# Designing a minibinder against a nicotinamidase-related amidase

The target is a nicotinamidase-related amidase from Bacteroidota.

Target sequence: MSNSCIVVIDPQKDFISESGNYAGRHNGIRQMLDAKEKINGLVHSVNKNHVIIVTSDYKKDQFGTGLSICIPGTEGHETDIDVDPAYTFMTKTQHSCFSSAGFIHHLKRNDIKRLLLCGFLAEYCVMQTALDALRLGYEVVLIQDSIGTGDDVQHRKEQMLISLKEQGAAVQNSFA

Starting binder: MEKSAREIAEALKEFFEERGIEIGVKLAENNIEHADDDPMYPLMLLVNTMVKKGYDPEEILDVLGDEEVADYIRRMLGL

Here is the predicted structure of the unmutated complex.
Amino acid sequence: MSNSCIVVIDPQKDFISESGNYAGRHNGIRQMLDAKEKINGLVHSVNKNHVIIVTSDYKKDQFGTGLSICIPGTEGHETDIDVDPAYTFMTKTQHSCFSSAGFIHHLKRNDIKRLLLCGFLAEYCVMQTALDALRLGYEVVLIQDSIGTGDDVQHRKEQMLISLKEQGAAVQNSFA
Amino acid sequence: MEKSAREIAEALKEFFEERGIEIGVKLAENNIEHADDDPMYPLMLLVNTMVKKGYDPEEILDVLGDEEVADYIRRMLGL
């Protein structure tokens, strides 16, 4: 994995805690809790230098949906997976990780060519990051059991996986 | 001035067929499949995908014929 990294997208309490703002507005987050457990297993099983944690810094009602989520200074902004100080930590303010100059610089500086993507939400941040990565010539691997969204919209995760696979992404499980 | 999700999806399919854009046709067919149960997300998936492939978002959004839906998509995708 010398030219690969695992990108964990938005592993924050507002998405993956029962007390977070996503669960308060949507009908169930069981699949996201299952994905969180897979993410914890994955990050423990690899070299810490190959793990990138990307968290979002969002503003109140940033997307005009009436849902405010991952606002800096709130409990919901905090990570909710097992983290290690040796991981690389990045922030973003838009859906795609490629909206972060620090993320782009890190990939180029370390000659990263393959991204293993996991995290939340499948249909937004994960999908948009994958699309940008493919357009920019990265190899993309979607770790499907470690990618999550709301229980009531699982068809969106299925659709994004199919679409990205047709566009050249690989799809696998965390312990394939 | 409201178009149905199915009418929008069929217009998109025709738009991409006329231009020989196979991925656009496949995405529009997915929109037709979900027109009755979750119309907004397949539409956003289509627009985002085509924009990331380098197509002009405004040309695609014009096919929708619904400025409120187009504005919503612009906001969600940061266009």

All structures and binding effects described here are computed predictions, and none comes from a measurement.

## L45->K

The L45->K mutant is predicted to bind more loosely than the starting design. The swap replaces a hydrophobic side chain in the binder's third helix with a charged one. Neither sequence docks convincingly, so no contact explains the difference, and L45 stays.

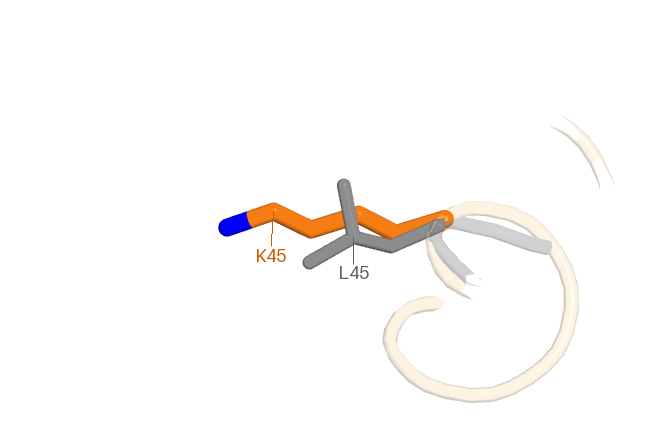
L45->K with the old binder laid onto the new pose, the old side chain gray and the new one orange; target residues, blue in these close-ups, are too distant to appear. The close-ups each come from a single predicted structure, whose polar contacts are dashed; the text goes by what most predictions agree on, which may be fewer bonds.

## Y41->F

Relative to the starting design, Y41->F strengthens the predicted association. A credible pose emerges, with F41 in the third helix lying against target E123, R156 and Q159. The ring may suit the hydrocarbon stems of these polar residues, though without an earlier pose it is unclear why removing the hydroxyl helps. This mutant becomes the best design so far.

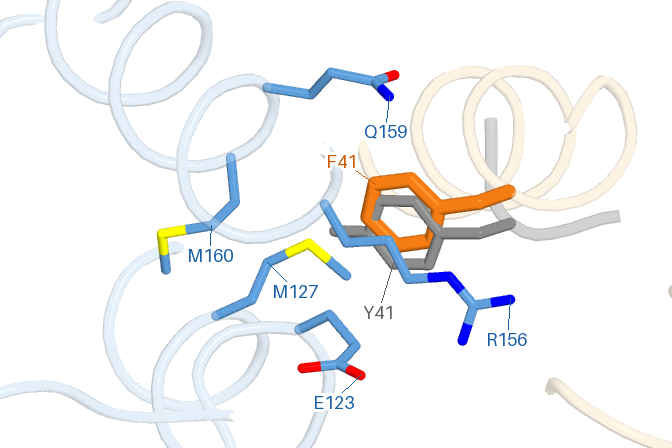
Y41->F among target E123, M127, R156, Q159 and M160.

## H34->L + F41->V + P42->V

With H34->L + F41->V + P42->V, the binder's hold is expected to loosen greatly. H34, in the second helix, rested on target Q159, which P42 only grazed, and the mutant has no reliable pose. Valine probably cannot cover the surface that the F41 ring did, but the three swaps cannot be separated. None is kept.

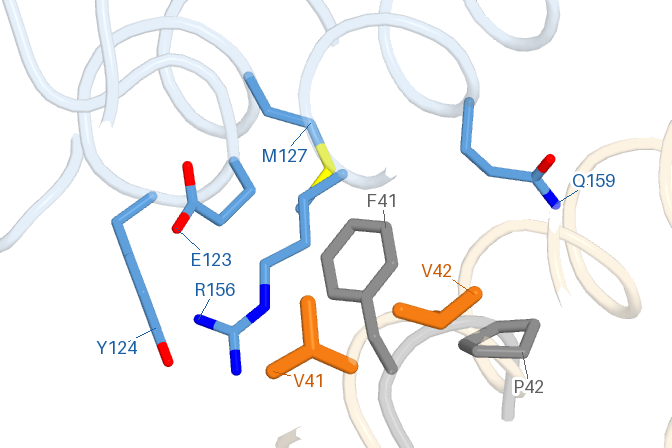
F41->V and P42->V near target E123, Y124, M127, R156 and Q159.

## N30->D + D38->Y

The N30->D + D38->Y change sharply decreases predicted affinity and leaves the placement uncertain. Binder N30 hydrogen-bonded to target Q159, while D38, in a binder loop, hydrogen-bonded to target H155 and formed a salt bridge with R156. Tyrosine cannot supply that negative charge, and aspartate lacks asparagine's hydrogen-bond donor. Either loss could matter, and both swaps are dropped.

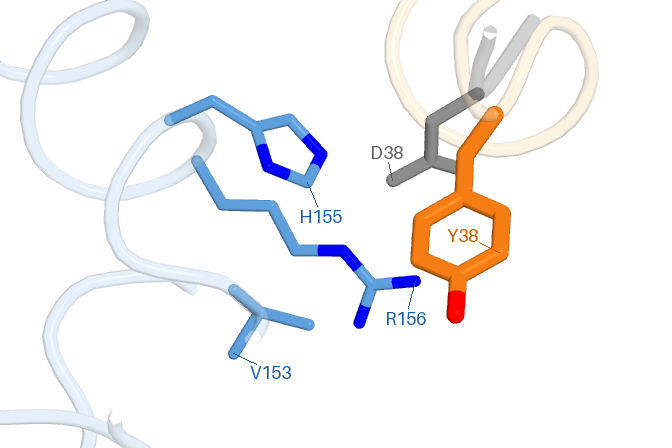
D38->Y laid onto the earlier pose, beside target V153, H155 and R156.

## F41->Y + P42->N

The F41->Y + P42->N mutant is predicted to lose much of its affinity. The ring that met target E123, R156 and Q159 regains its hydroxyl, and the neighboring proline becomes polar. As in the starting design, which also has Y41, no dependable pose forms. This points toward the tyrosine without clearing N42, and the binder keeps F41 and P42.

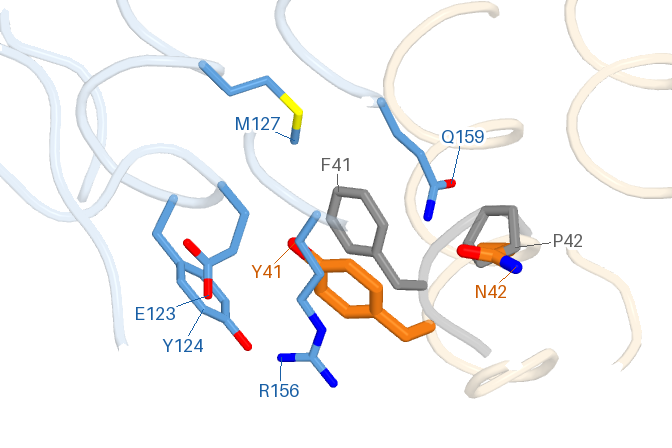
F41->Y and P42->N laid onto the earlier pose, near target E123, Y124, M127, R156 and Q159.

## D38->N + L45->N + K52->Y

In the D38->N + L45->N + K52->Y mutant, the modelled interaction is greatly weakened, and the binder has no clear placement. The swaps remove the charges behind two salt bridges, from binder D38 to target R156 and from binder K52 to target D132. They also make position 45 polar, where leucine lay against target M127, Q159 and S163. Any of these could contribute, and the set is discarded.

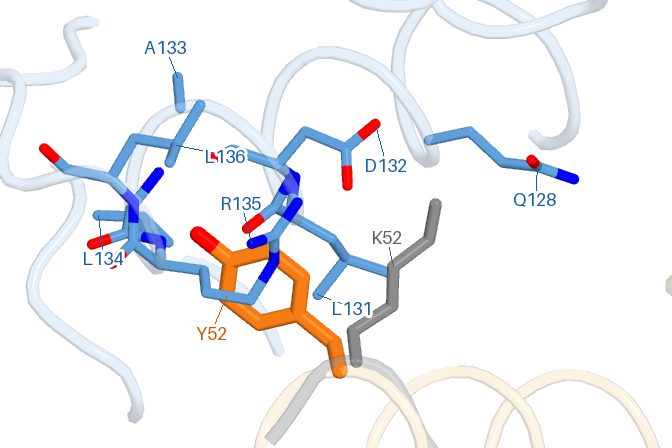
K52->Y laid onto the earlier pose, near target Q128, L131, D132, L134 and R135.

## P42->V + T49->I + K52->Y

The P42->V + T49->I + K52->Y mutant is predicted to bind more tightly than the best design so far. T49 only skimmed the target, whereas I49 fits against its M127, L131 and S163. Y52 gives up the salt bridge to target D132 but lies across L131, L134, R135 and Q167. V42 makes no lasting contact.

Elsewhere, binder H34 moves from target Q159 to H155, M44 reaches target Y124, and N48 hydrogen-bonds to target Q128, while binder N30 loses its bond to Q159. Better coverage of nonpolar surface by the third helix plausibly explains the gain, though no swap is isolated. All three are carried forward.

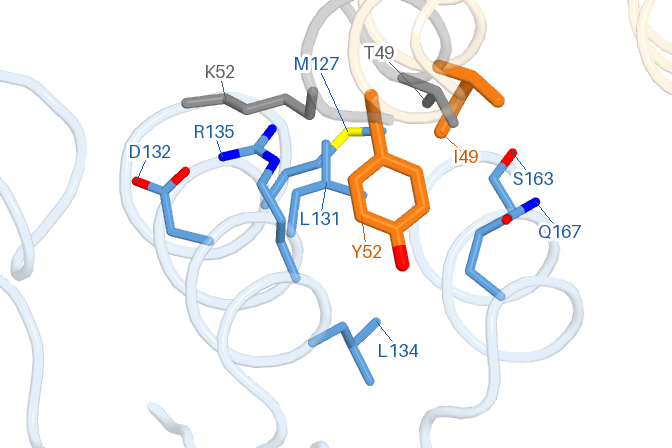
K52->Y and T49->I beside target M127, L131, D132, L134, R135, S163 and Q167.

## N30->S + M40->K

Relative to the best design so far, N30->S + M40->K weakens the predicted association. S30 hydrogen-bonds to target Q159, which N30 now only brushes, and K40 grazes target F63 where methionine had no stable partner. The binder shifts, bringing its I23 and L27 onto the target but separating its D38 from target H155 and R156. That loss may outweigh the gains, and the pair is set aside.

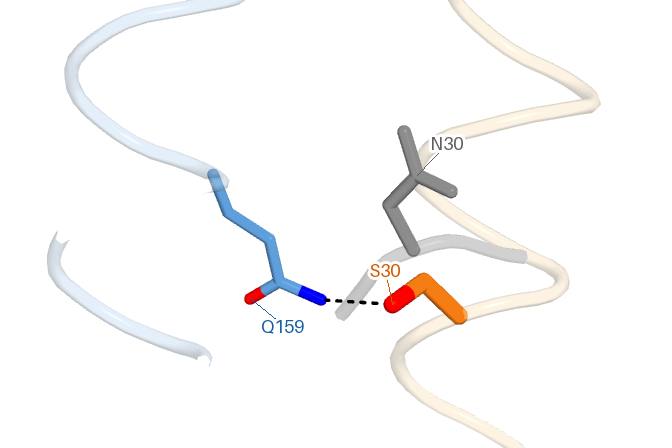
N30->S near target Q159, with the old binder laid onto the new pose.

## N30->S

With N30->S alone, the hold is expected to loosen. Binder S30 and N31 both hydrogen-bond to target Q159, and binder L27 reaches target S163, but binder I49 leaves target L131. New hydrogen bonds need not be a net gain, since exposed polar groups already bond well to water. N30 stays.

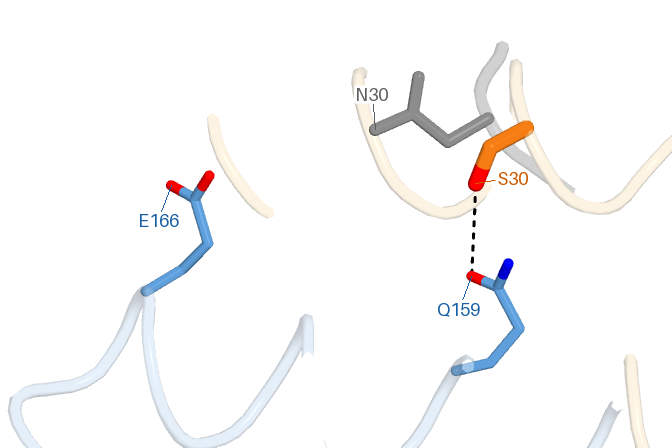
N30->S beside target Q159 and E166.

## N30->S + M40->K + M50->A

The N30->S + M40->K + M50->A change greatly decreases predicted affinity. S30 only skims target Q159, and positions 40 and 50 have no lasting target contact before or after. Binder N31 and N48 gain contacts, but D38, M44 and L45 stop resting on target H155, Y124 and M127, respectively. Compared with N30->S + M40->K, adding A50 appears harmful here, perhaps by altering packing within the binder. The mutant is dropped.

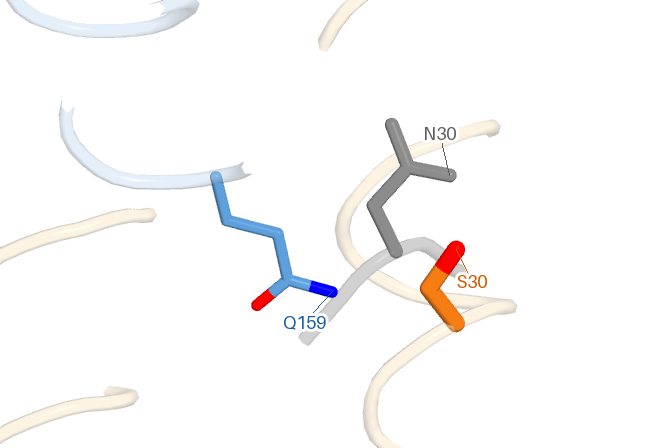
N30->S and target Q159, with the old binder laid onto the new pose.

## N30->L + N31->M + I49->T

The N30->L + N31->M + I49->T mutant is predicted to lose considerable affinity, and it does not dock reliably. Two asparagines at the edge of target Q159 become hydrophobic, giving up their capacity to hydrogen-bond. The smaller, polar T49 probably also covers target M127, L131 and S163 less well than isoleucine. None of the swaps is retained.

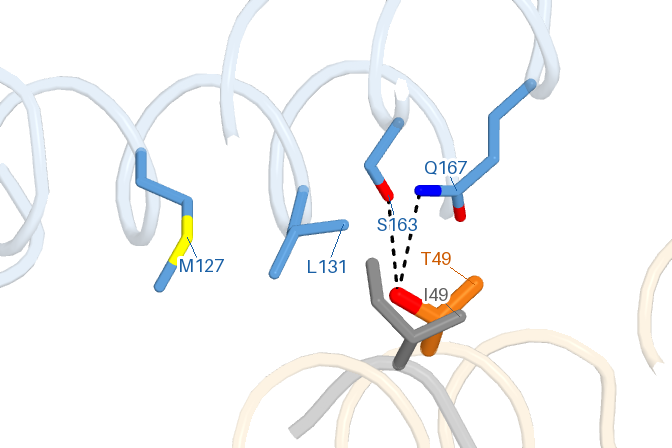
I49->T near target M127, L131, S163 and Q167.

## N30->S + A35->Q + M40->K

In the N30->S + A35->Q + M40->K mutant, the modelled interaction is strengthened. Where N30 made glancing contact, S30 nestles against target Q159 and hydrogen-bonds to it, while K40 just reaches target F63. The pose shifts so that binder I23 meets target I162 and E166, and binder L27 meets Q159. Binder D38 leaves target H155, and M44 leaves target Y124.

The same mutant without A35->Q fared worse, so glutamine makes the difference in this combination. Yet neither residue at this loop position steadily touches the target, so the contacts do not explain why. This becomes the best design so far.

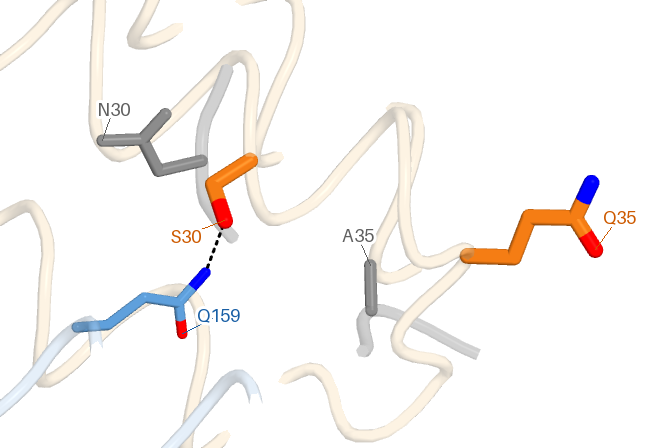
N30->S and A35->Q with target Q159, the old binder laid onto the new pose.

## D38->P

The D38->P mutant is expected to bind far more loosely than the best design so far, and it lacks a trustworthy pose. Binder D38 hydrogen-bonded to target Y124 and paired with target R156. Proline can do neither, and it also constrains the loop backbone. This lone swap shows that the position matters, although it cannot separate charge from loop shape. D38 stays.

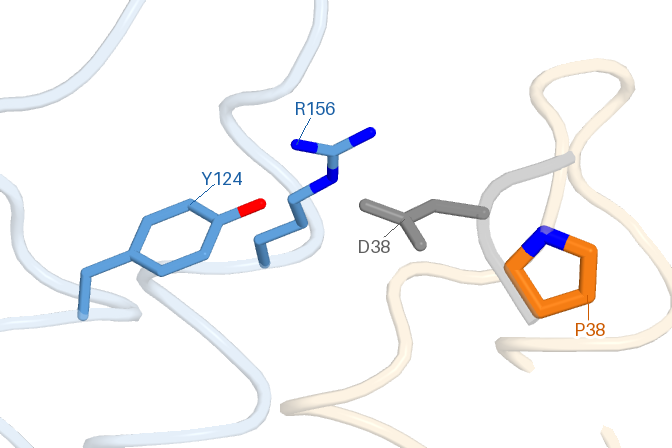
D38->P beside target Y124 and R156.

## F41->W + M50->A

Relative to the best design so far, F41->W + M50->A strengthens the predicted association. F41 touched target E123 and R156. The larger W41 keeps both, extends to target M127 and M160, and hydrogen-bonds to Q159, while binder N31 loses its bond to that residue. Tryptophan's broad ring and NH donor seem well matched to this partly nonpolar, partly polar site. Position 50 still has no steady contact, making W41 the likelier cause, though it is not tested alone. Both swaps are carried forward.

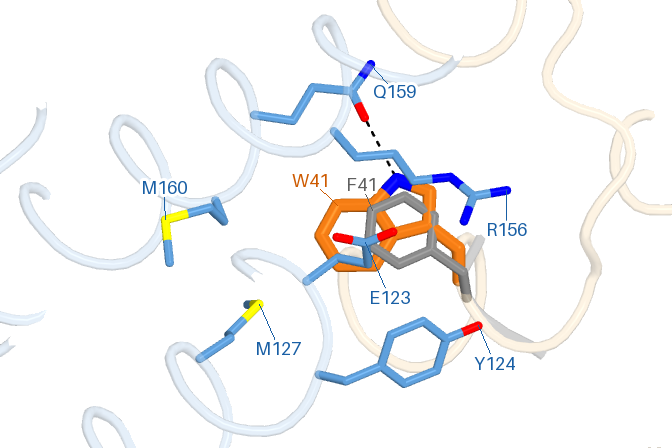
F41->W among target E123, Y124, M127, R156, Q159 and M160.

## L27->V + N31->D + L45->V

With L27->V + N31->D + L45->V, the hold is expected to loosen markedly, and the pose becomes uncertain. Binder L27 spanned target Q159, I162 and S163, while L45 leaned on Q159 and N31 grazed it. Valine has less reach than leucine and favors helices less, so packing and helix stability may both suffer. The added charge at 31 could also contribute. All three swaps are dropped.

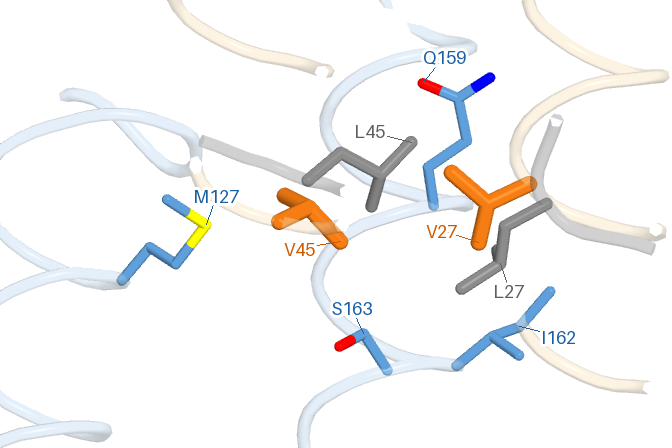
L27->V and L45->V near target M127, Q159, I162 and S163.

## S30->K + I49->T + Y52->K

The S30->K + I49->T + Y52->K change sharply decreases predicted affinity, leaving no convincing pose. Binder S30 bonded to target Q159, I49 rested on target S163, and Y52 lay against target E166 and Q167 while hydrogen-bonding to the E166 backbone. Lysine may be too long for the serine's place and lacks the tyrosine's flat face, while threonine offers less nonpolar surface. The mutant is discarded.

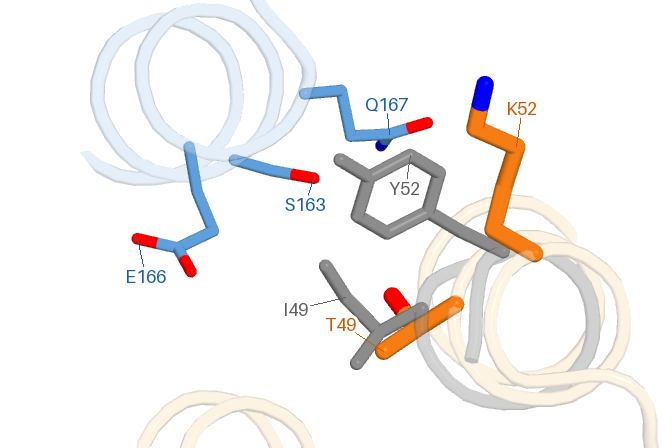
Y52->K and I49->T near target S163, E166 and Q167.

## H34->E + W41->Y + L45->Q

The H34->E + W41->Y + L45->Q mutant is predicted to lose much of its affinity. E34 touches target H155 as histidine did. Y41 keeps target E123, R156 and the bond to Q159, and adds Y124, but misses M127 and M160. Q45 trades leucine's contact with Q159 for a hydrogen bond to the target's E123 backbone.

The pose shifts, pulling binder L27 off target I162 and S163, and binder M44 off target M127. New contacts, including a salt bridge from binder K26 to target E166, apparently do not repay the lost hydrophobic packing. The swaps are not kept.

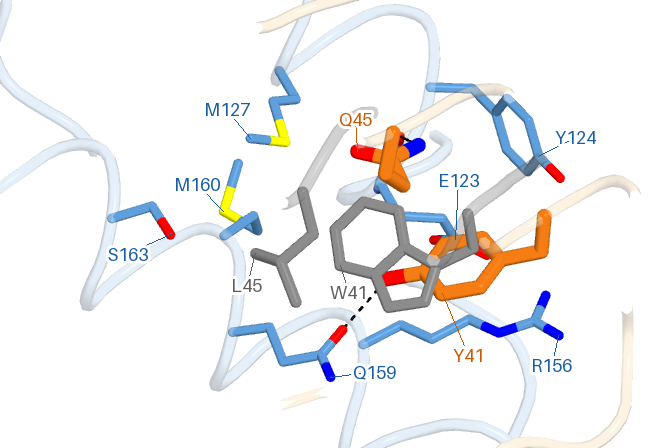
W41->Y and L45->Q among target E123, Y124, M127, R156, Q159, M160 and S163.

## L27->S + D38->F + I49->T

In the L27->S + D38->F + I49->T mutant, the modelled interaction is greatly weakened, and no reliable pose remains. Small polar residues replace the binder's hydrophobic contacts along target Q159, I162 and S163, while phenylalanine removes the carboxylate that served target Y124 and R156. Each is a plausible mismatch, and none is retained.

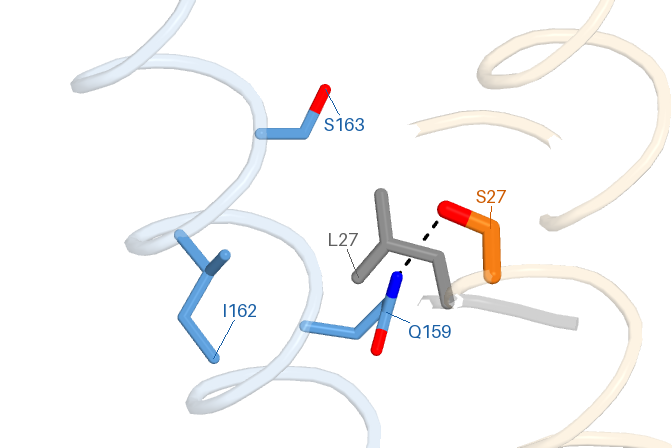
L27->S beside target Q159, I162 and S163.

## The final design

The best design overall is the one reached with F41->W + M50->A. It has a confident modelled interface and is predicted to bind far better than the start, from which it differs by N30->S + A35->Q + M40->K + Y41->W + P42->V + T49->I + M50->A + K52->Y.

Final binder: MEKSAREIAEALKEFFEERGIEIGVKLAESNIEHQDDDPKWVLMLLVNIAVYKGYDPEEILDVLGDEEVADYIRRMLGL

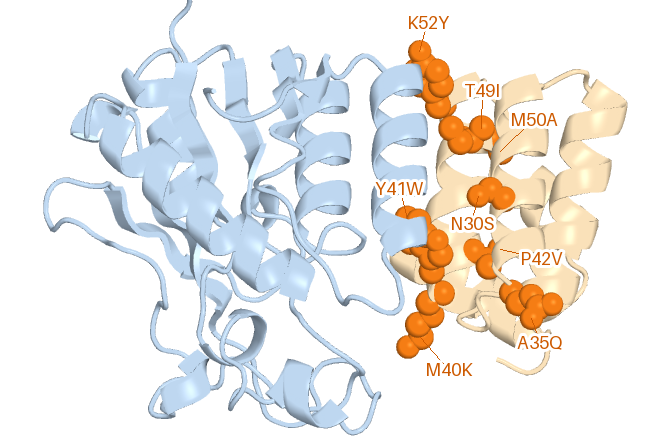
The final complex, with the target pale blue, the binder pale orange and side chains that differ from the start as orange spheres.

## What this target wants from a binder

The predictions favor a large aromatic residue at binder position 41, with tryptophan reaching target M127 and M160 and bonding to Q159. They also favor aspartate at 38, facing target R156 and Y124. Every mutant that replaces it loses its pose, though only proline is tested alone. In the final model, binder D36 also pairs with R156 and joins H34 against target H155.

Along the target helix running from Q159 to Q167, the favored binder offers hydrophobic I23, L27, L45 and I49, with an aromatic Y52 and a K53 salt bridge to target E166. Binder M44 and N48 cover the target's M127 to R135 stretch. Much of this support comes from combined swaps or modelled contacts alone. Serine at 30, bonded to target Q159, is favored only together with Q35 and K40.

The predictions argue against removing the charge at 38, shrinking the ring at 41, or putting smaller or polar side chains at 27, 45 and 49. They also disfavor gaining a hydrogen bond at the expense of established hydrophobic packing.